# Designing a minibinder against the ribosomal processing cysteine protease Prp

Target, Prp from the Terrabacteria group: MTKVTIKKKDDLITDIEIKGHALSGPYNQDLVCAGISSIVFGTCNALAELSSYDEDQIGFIDGLIRIPNISEDSETQLICQVMIVQLKTIEQSYPQYIEIAYI

Starting binder: SREEQRLALEIYLAIAAHLARQIAEFRREAREGGPDAGRAKRLARFLERMLRFVLKEIEQLIERMEEEERRQQ

Folding the sequences together gives this model.
Amino acid sequence: MTKVTIKKKDDLITDIEIKGHALSGPYNQDLVCAGISSIVFGTCNALAELSSYDEDQIGFIDGLIRIPNISEDSETQLICQVMIVQLKTIEQSYPQYIEIAYI
Amino acid sequence: SREEQRLALEIYLAIAAHLARQIAEFRREAREGGPDAGRAKRLARFLERMLRFVLKEIEQLIERMEEEERRQQ
Repeated sequence: MTKVTIKKKDDLITDIEIKGHALSGPYNQDLVCAGISSIVFGTCNALAELSSYDEDQIGFIDGLIRIPNISEDSETQLICQVMIVQLKTIEQSYPQYIEIAYI
Repeated sequence: SREEQRLALEIYLAIAAHLARQIAEFRREAREGGPDAGRAKRLARFLERMLRFVLKEIEQLIERMEEEERRQQ
């Protein structure tokens, strides 16, 4: 199961963590995980190319992606909001494979 | 299913191929020394970190596919 944790302050996104089984879960989730990964990697690429967010902060650790210290600017916020909207679309159809939580 | 695993592998390989092409383009831009050379160098390094993560996901997927194949024999 992929777990997405979103931290907010004053209605602004500040941190996002995507933690999944490193594809070690049931075999029937591999395609859903590829879809989630496409969304997440595309967002990381967009942050680097289309916003002032310092992409050096993005952590790629075994089974974990961290996007910390997300700035208040509208471009960075919008890119992160788009990712969340796309992940919620998957969660709605596949709640057994992805969970999105706010903290 | 085995077909879903094969499709997942194709998706990850497409992502890796695209990242590799972007890295080559940014490295070329960095070598050309224009006003964006510093940014191109940083983007190439970032995409390399991401590509390494994607390649590890591919390796783990292949390992699971091989395990499933052994169980079916």

Every structure and outcome here is a computed prediction, and none has been confirmed by experiment.

## The two binder helices

With I15N and L47Y, is predicted binding tightened or loosened? Loosened, by the look of it. Binder I15 rests against target S38 and F41, and asparagine keeps the F41 contact while hydrogen-bonding to S38. Binder L47 only grazes target N45, whereas tyrosine packs there and bonds to target E49. However, binder Q22 loses its hydrogen bonds to both residues, so the new bonds may not repay what is lost. Both changes are dropped, and the starting design remains the current lead.

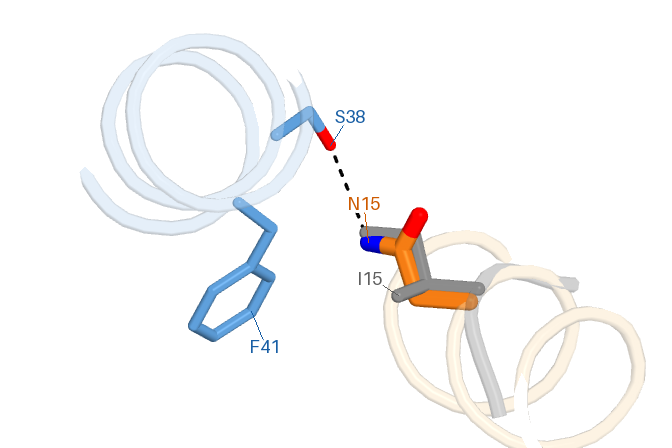
Binder change I15N beside target S38 and F41, with the old side chain gray, the new one orange and target residues blue. Here and below, any dashes link polar atoms that lie close in one sampled model; the text goes by what most predictions agree on, which may be fewer bonds.

Is modelled binding better after F26L and R49H, or not? It is far worse. Binder F26 merely brushes target E49, but binder R49 lies on target F60 and hydrogen-bonds to the target backbone at E55 and I58. Histidine may be too short to do the same, although the candidate has no reliable pose in which to check.

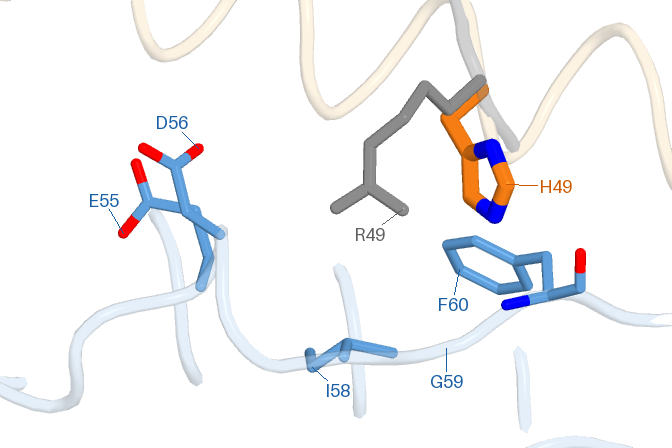
R49H, overlaid on the lead's pose, near target E55, I58 and F60.

Does a candidate with E57S and R71P gain or lose affinity compared with the current lead? It is predicted to lose affinity. Neither binder position touches the target steadily before or after, so contacts do not explain the result. Proline disrupts helices and serine favors them less than glutamate does, which might unsettle the second helix.

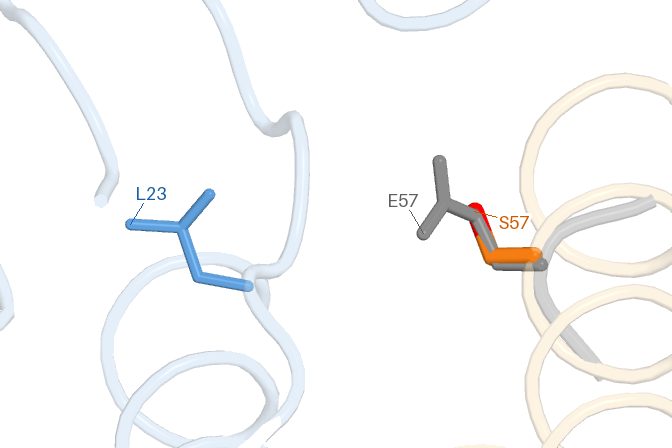
E57S near target L23.

What do L19Y and F53I mean for binding? Greatly reduced binding is expected. Binder L19 scarcely reaches target N45, while binder F53 covers a hydrophobic patch of target F41, F60, I61 and I65. Tyrosine might crowd the interface, or isoleucine might fit the patch poorly, but the new contacts are too uncertain to tell.

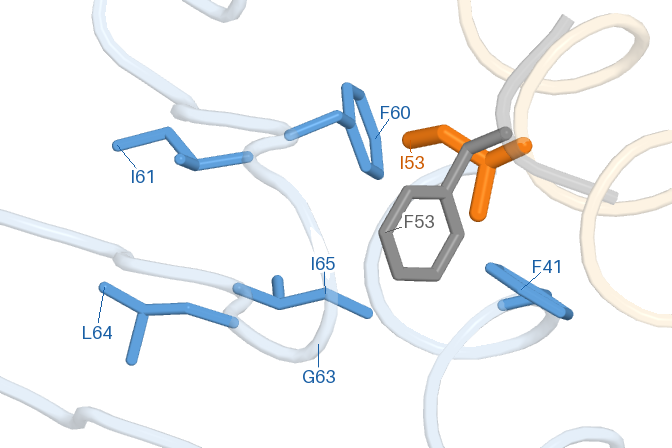
F53I, overlaid on the lead's pose, among target F41, F60, I61 and I65.

Do Y12W, L43N and F46W render the binder less effective? Yes, much less, according to the prediction. Binder Y12 sits on target A34 and hydrogen-bonds to S37, binder L43 leans on target A48, and binder F46 nestles among target C44, A48, E55, I58 and F60. No dependable pose emerges. Larger rings may overfill these sites, and asparagine is a poor chemical match for alanine's methyl group.

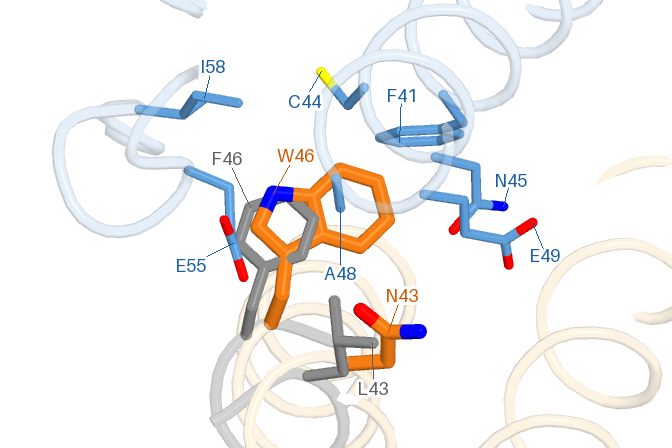
F46W and L43N near target C44, A48, E55 and I58.

If the candidate with F46W, E57L and L61V were made, would it lose grip? Yes, its predicted grip loosens sharply. Tryptophan again enlarges the well-surrounded binder F46, valine shortens a side chain touching target D30, and leucine replaces a glutamate with no steady partner. The binder's placement is unresolved. F46W is a suspect because it recurs, though it has company both times.

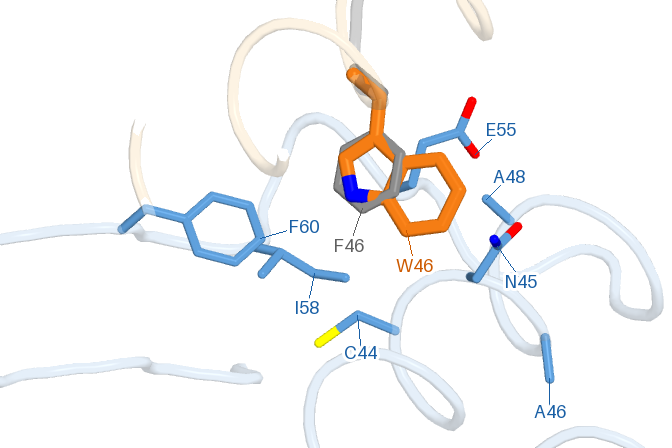
F46W, overlaid on the lead's pose, among target C44, A48, I58 and F60.

## Around target F41 and its flanks

Do R42K, F53T and E57M tighten or loosen binding? They tighten it, going by the prediction. Binder R42 hardly meets target E55, but lysine forms salt bridges with the acidic run of D54, E55 and D56. Threonine keeps contact with target F41 and F60 while giving up I61 and I65, and methionine brings the previously idle position 57 against target H21 and F41.

Elsewhere, binder Y12 trades its hydrogen bond to target S37 for one to the A34 backbone. Binder L61 reaches target L23, binder R64 bonds to the backbone of target G25, and binder I15 leaves target F41. Better charge pairing and added hydrophobic contact are both plausible causes. All three changes pass into the new current lead.

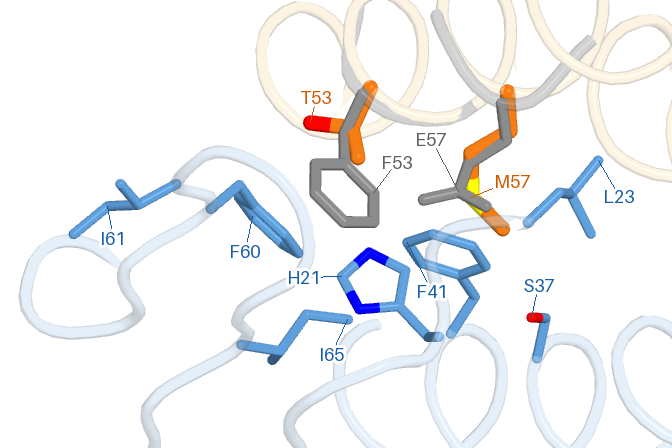
F53T and E57M near target H21, F41 and F60.

Is binding better after R49Q and M50Q? No, it is computed to be far worse. Binder R49 supplies hydrogen bonds to the target backbone, and binder M50 lies against target F41, N45 and F60. Glutamine has less reach than arginine and is more polar than methionine, so it may suit neither role. The pose is too uncertain to confirm this, and the lead stands.

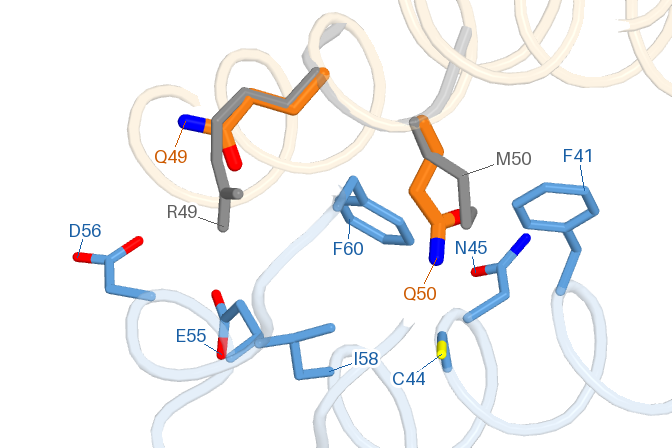
M50Q and R49Q, overlaid on the lead's pose, near target F41, N45, E55 and F60.

Is affinity gained or lost with Q60L, E67K and E68I? Much of the predicted affinity is lost. In the current lead, binder Q60 skims target A22 and L23, while binder E67 hydrogen-bonds to target Y27 and binder E68 packs against it. Replacing both glutamates may release this end of the helix, although no trustworthy pose shows it.

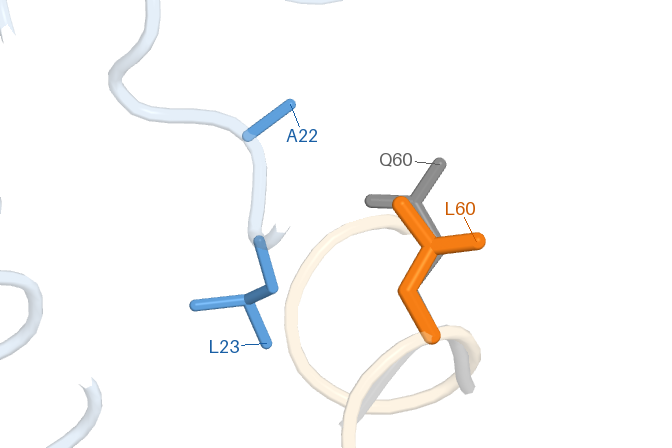
Q60L, overlaid on the lead's pose, beside target A22 and L23.

What is the consequence of Y12R, K56S and Q60D? Sharply reduced binding in the model. Arginine still touches target A34 but lacks tyrosine's bond to its backbone. Serine cannot keep binder K56's salt bridge to target D62, and aspartate finds no steady partner. Binder M57 also leaves target H21, and binder L61 leaves target L23 and D30, suggesting a cost spread across both helices.

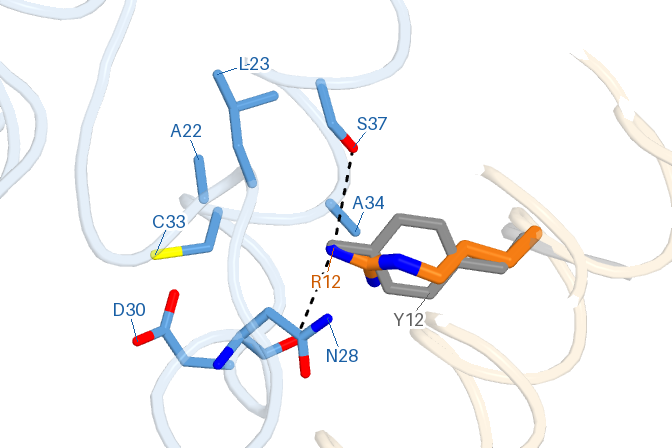
Y12R near target D30, A34 and S37.

Do F26K, M50W and E68W make the binder less effective? Yes, it is predicted to be far less effective. Binder K26 and W68 make no lasting contacts, so position 68 gives up target Y27. Binder W50 keeps target F41 and F60 and exchanges N45 for I65. Although binder M57 gains target L23, binder L61 loses it, and binder K42 and R49 both lose their links to target E55. The bulky ring at position 50 may be displacing its neighbors.

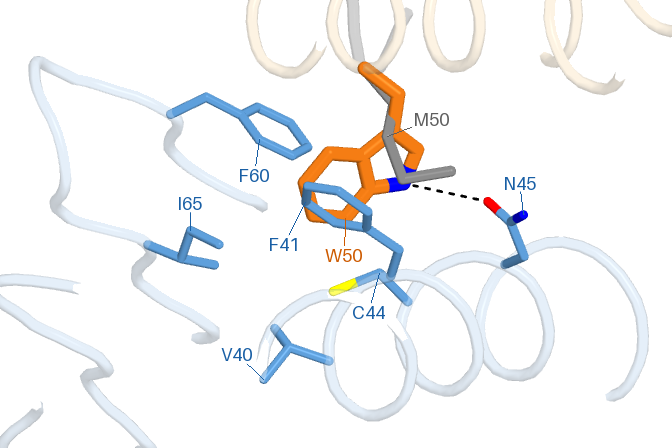
M50W among target F41, N45, F60 and I65.

Would a candidate with I15Q, L47Y and M50Q lose grip? Yes, its modelled grip slackens greatly. In the current lead, binder I15 touches target S38, binder L47 grazes target N45, and binder M50 meets the rings of target F41 and F60. The new contacts cannot be assigned, but each change adds a polar group, which may be costly to bury without a partner.

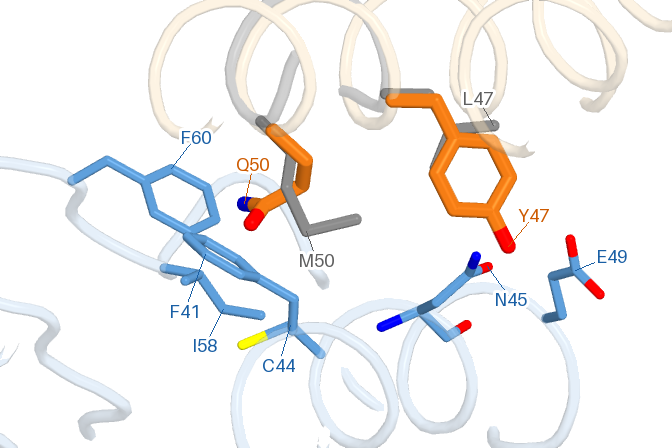
M50Q and L47Y, overlaid on the lead's pose, near target F41, N45, E49 and F60.

With E4W, M50W and M57L, is binding tighter or looser? Much looser, the prediction suggests. Binder E4 lies on target L31, and both binder methionines touch target F41. No convincing pose is found. Flexible, unbranched methionine may fit around that ring more easily than tryptophan or leucine, though E4W could also contribute.

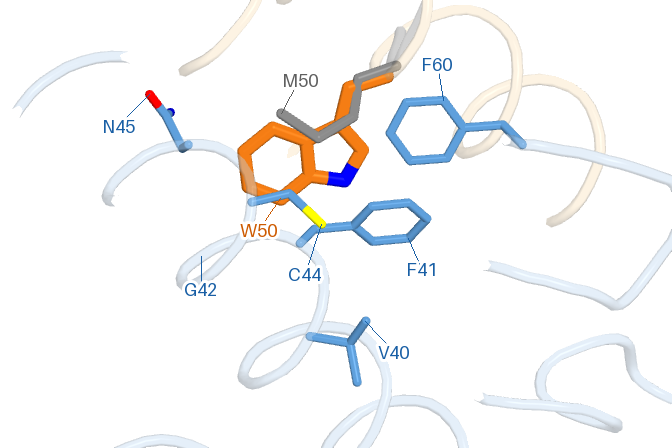
M50W, overlaid on the lead's pose, near target F41, C44 and F60.

## Target A48, E49 and the interface edges

Does binding improve after Q22V, F46Y and M57K? No, it is expected to be far worse. Valine cannot reproduce binder Q22's hydrogen bonds to target N45 and E49. Tyrosine adds a hydroxyl to the largely nonpolar site around binder F46, and lysine puts a charge where methionine meets target H21 and F41. With the pose in doubt, any of these could be responsible.

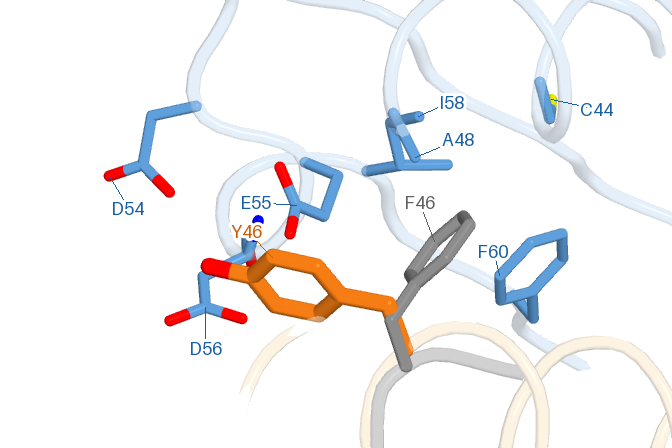
F46Y, overlaid on the lead's pose, among target C44, A48, E55 and F60.

Does the candidate with E67S and E68V gain or lose affinity? It suffers a large predicted loss. Both binder glutamates contact target Y27, and their shorter replacements are also less favorable in a helix. The candidate cannot be placed reliably, so lost contact and a frayed helix both remain possible.

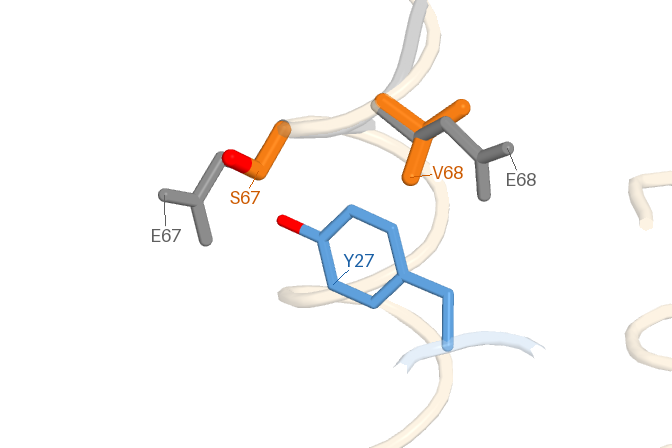
E68V and E67S, overlaid on the lead's pose, beside target Y27.

How do F46A and E68M affect binding? Computed binding falls steeply. Alanine removes the ring that sits among target C44, A48, E55, I58 and F60, probably leaving a cavity. Methionine alters a contact with target Y27 at the same time, and there is no settled pose to help separate the effects.

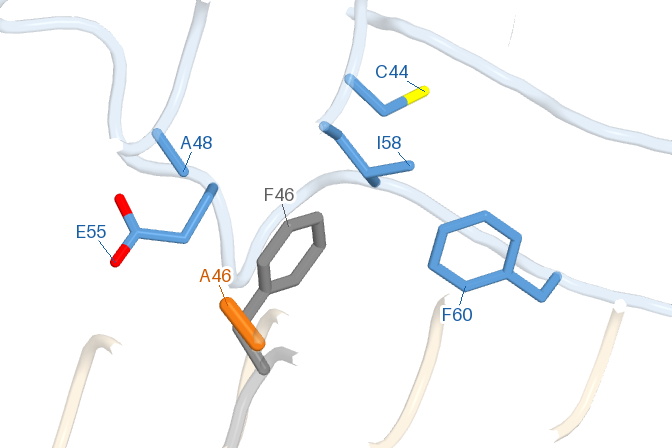
F46A, overlaid on the lead's pose, among target C44, A48, E55, I58 and F60.

Do Y12L and Q60E leave the binder less effective? Yes, by a wide predicted margin. Leucine lacks the hydroxyl with which binder Y12 can bond to the backbone of target A34, while glutamate adds a charge near the nonpolar target A22 and L23. Either could matter, but the bound arrangement is unclear.

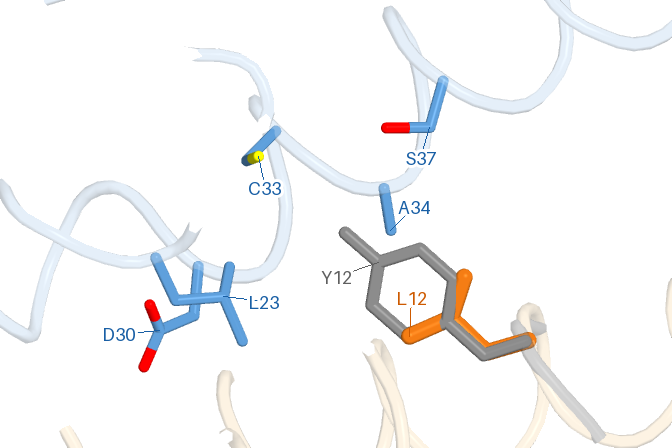
Y12L, overlaid on the lead's pose, near target L23, A34 and S37.

If F26Y and L47F were made, would the binder lose grip? No, its grip is predicted to tighten. Both original side chains only brush the target. Now binder Y26 hydrogen-bonds to target E49, and binder F47 spreads over target N45, A48 and E49. Binder M50 shifts from target N45 to C44, while binder M57 and L61 lose target H21 and L23, respectively.

Binder Q22 keeps the hydrogen bonds it loses in the first candidate, which carries L47Y. A ring without a hydroxyl may add packing at position 47 without competing for target E49, though neither change is tested alone. Both join the current lead.

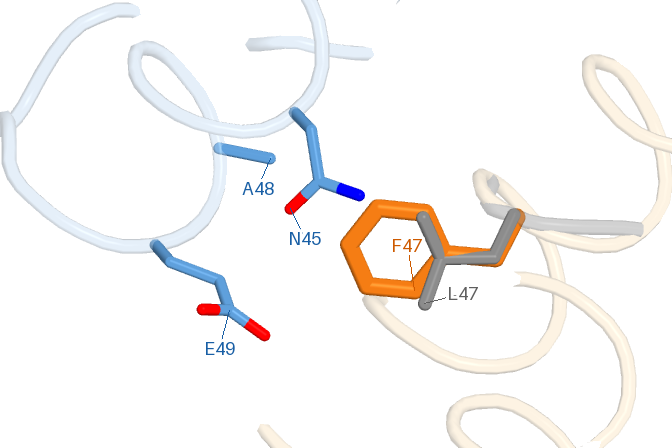
L47F against target N45, A48 and E49.

With F46L and R71M, is binding tightened or loosened? Greatly loosened, as modelled. Leucine retains target E55 and F60 but no longer reaches C44, A48 or I58, and methionine forfeits binder R71's hydrogen bond to target Y27. Binder R45 gains a salt bridge to target D56, yet binder R39 and K42 lose theirs to target E55, and binder F47 leaves target A48. Leucine may underfill the site. Neither change is kept.

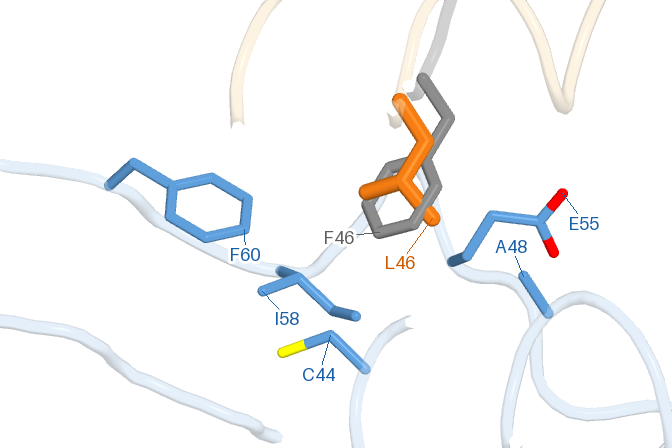
F46L among target C44, A48, E55, I58 and F60.

## The whole interface

The best design overall carries F26Y, R42K, L47F, F53T and E57M. Its interface is confidently modelled, and it is predicted to bind better than the start.

Final binder: SREEQRLALEIYLAIAAHLARQIAEYRREAREGGPDAGRAKKLARFFERMLRTVLKMIEQLIERMEEEERRQQ

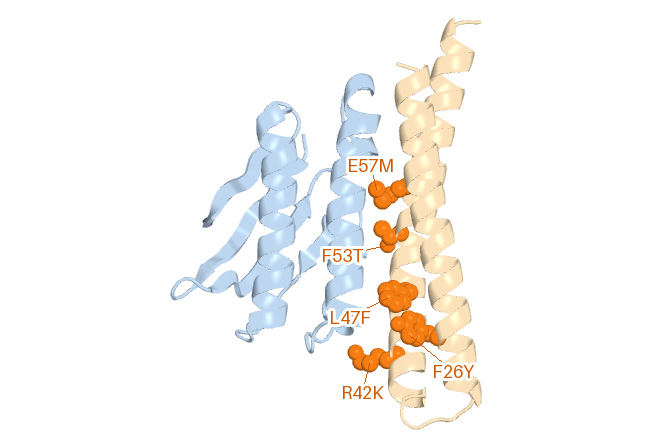
The final complex, with the target pale blue, the binder pale orange and side chains that differ from the start as orange spheres.

The predictions favor a hydrophobic center on the binder's second helix, with F46, F47, M50, V54 and M57 covering the surface around target F41, C44, A48 and F60. A small threonine is accommodated at binder position 53. Around this center they favor matched polar partners: binder R39 and K42 for the acidic target stretch from D54 to D56, binder R49 for the nearby target backbone, and binder Q22 and Y26 for target E49. Toward the other end, they favor keeping binder Y12 on target A34, and long charged side chains at binder positions 64, 67, 68 and 71 near target Y27 and D30.

Because the changes always come in groups, the firmest warnings are those that recur. Every candidate that replaces binder F46, M50, Y12, R49 or E68 is predicted to bind far worse. The predictions argue most against resizing the central F46 and M50 or making them polar, and favor extending marginal contacts while preserving that center.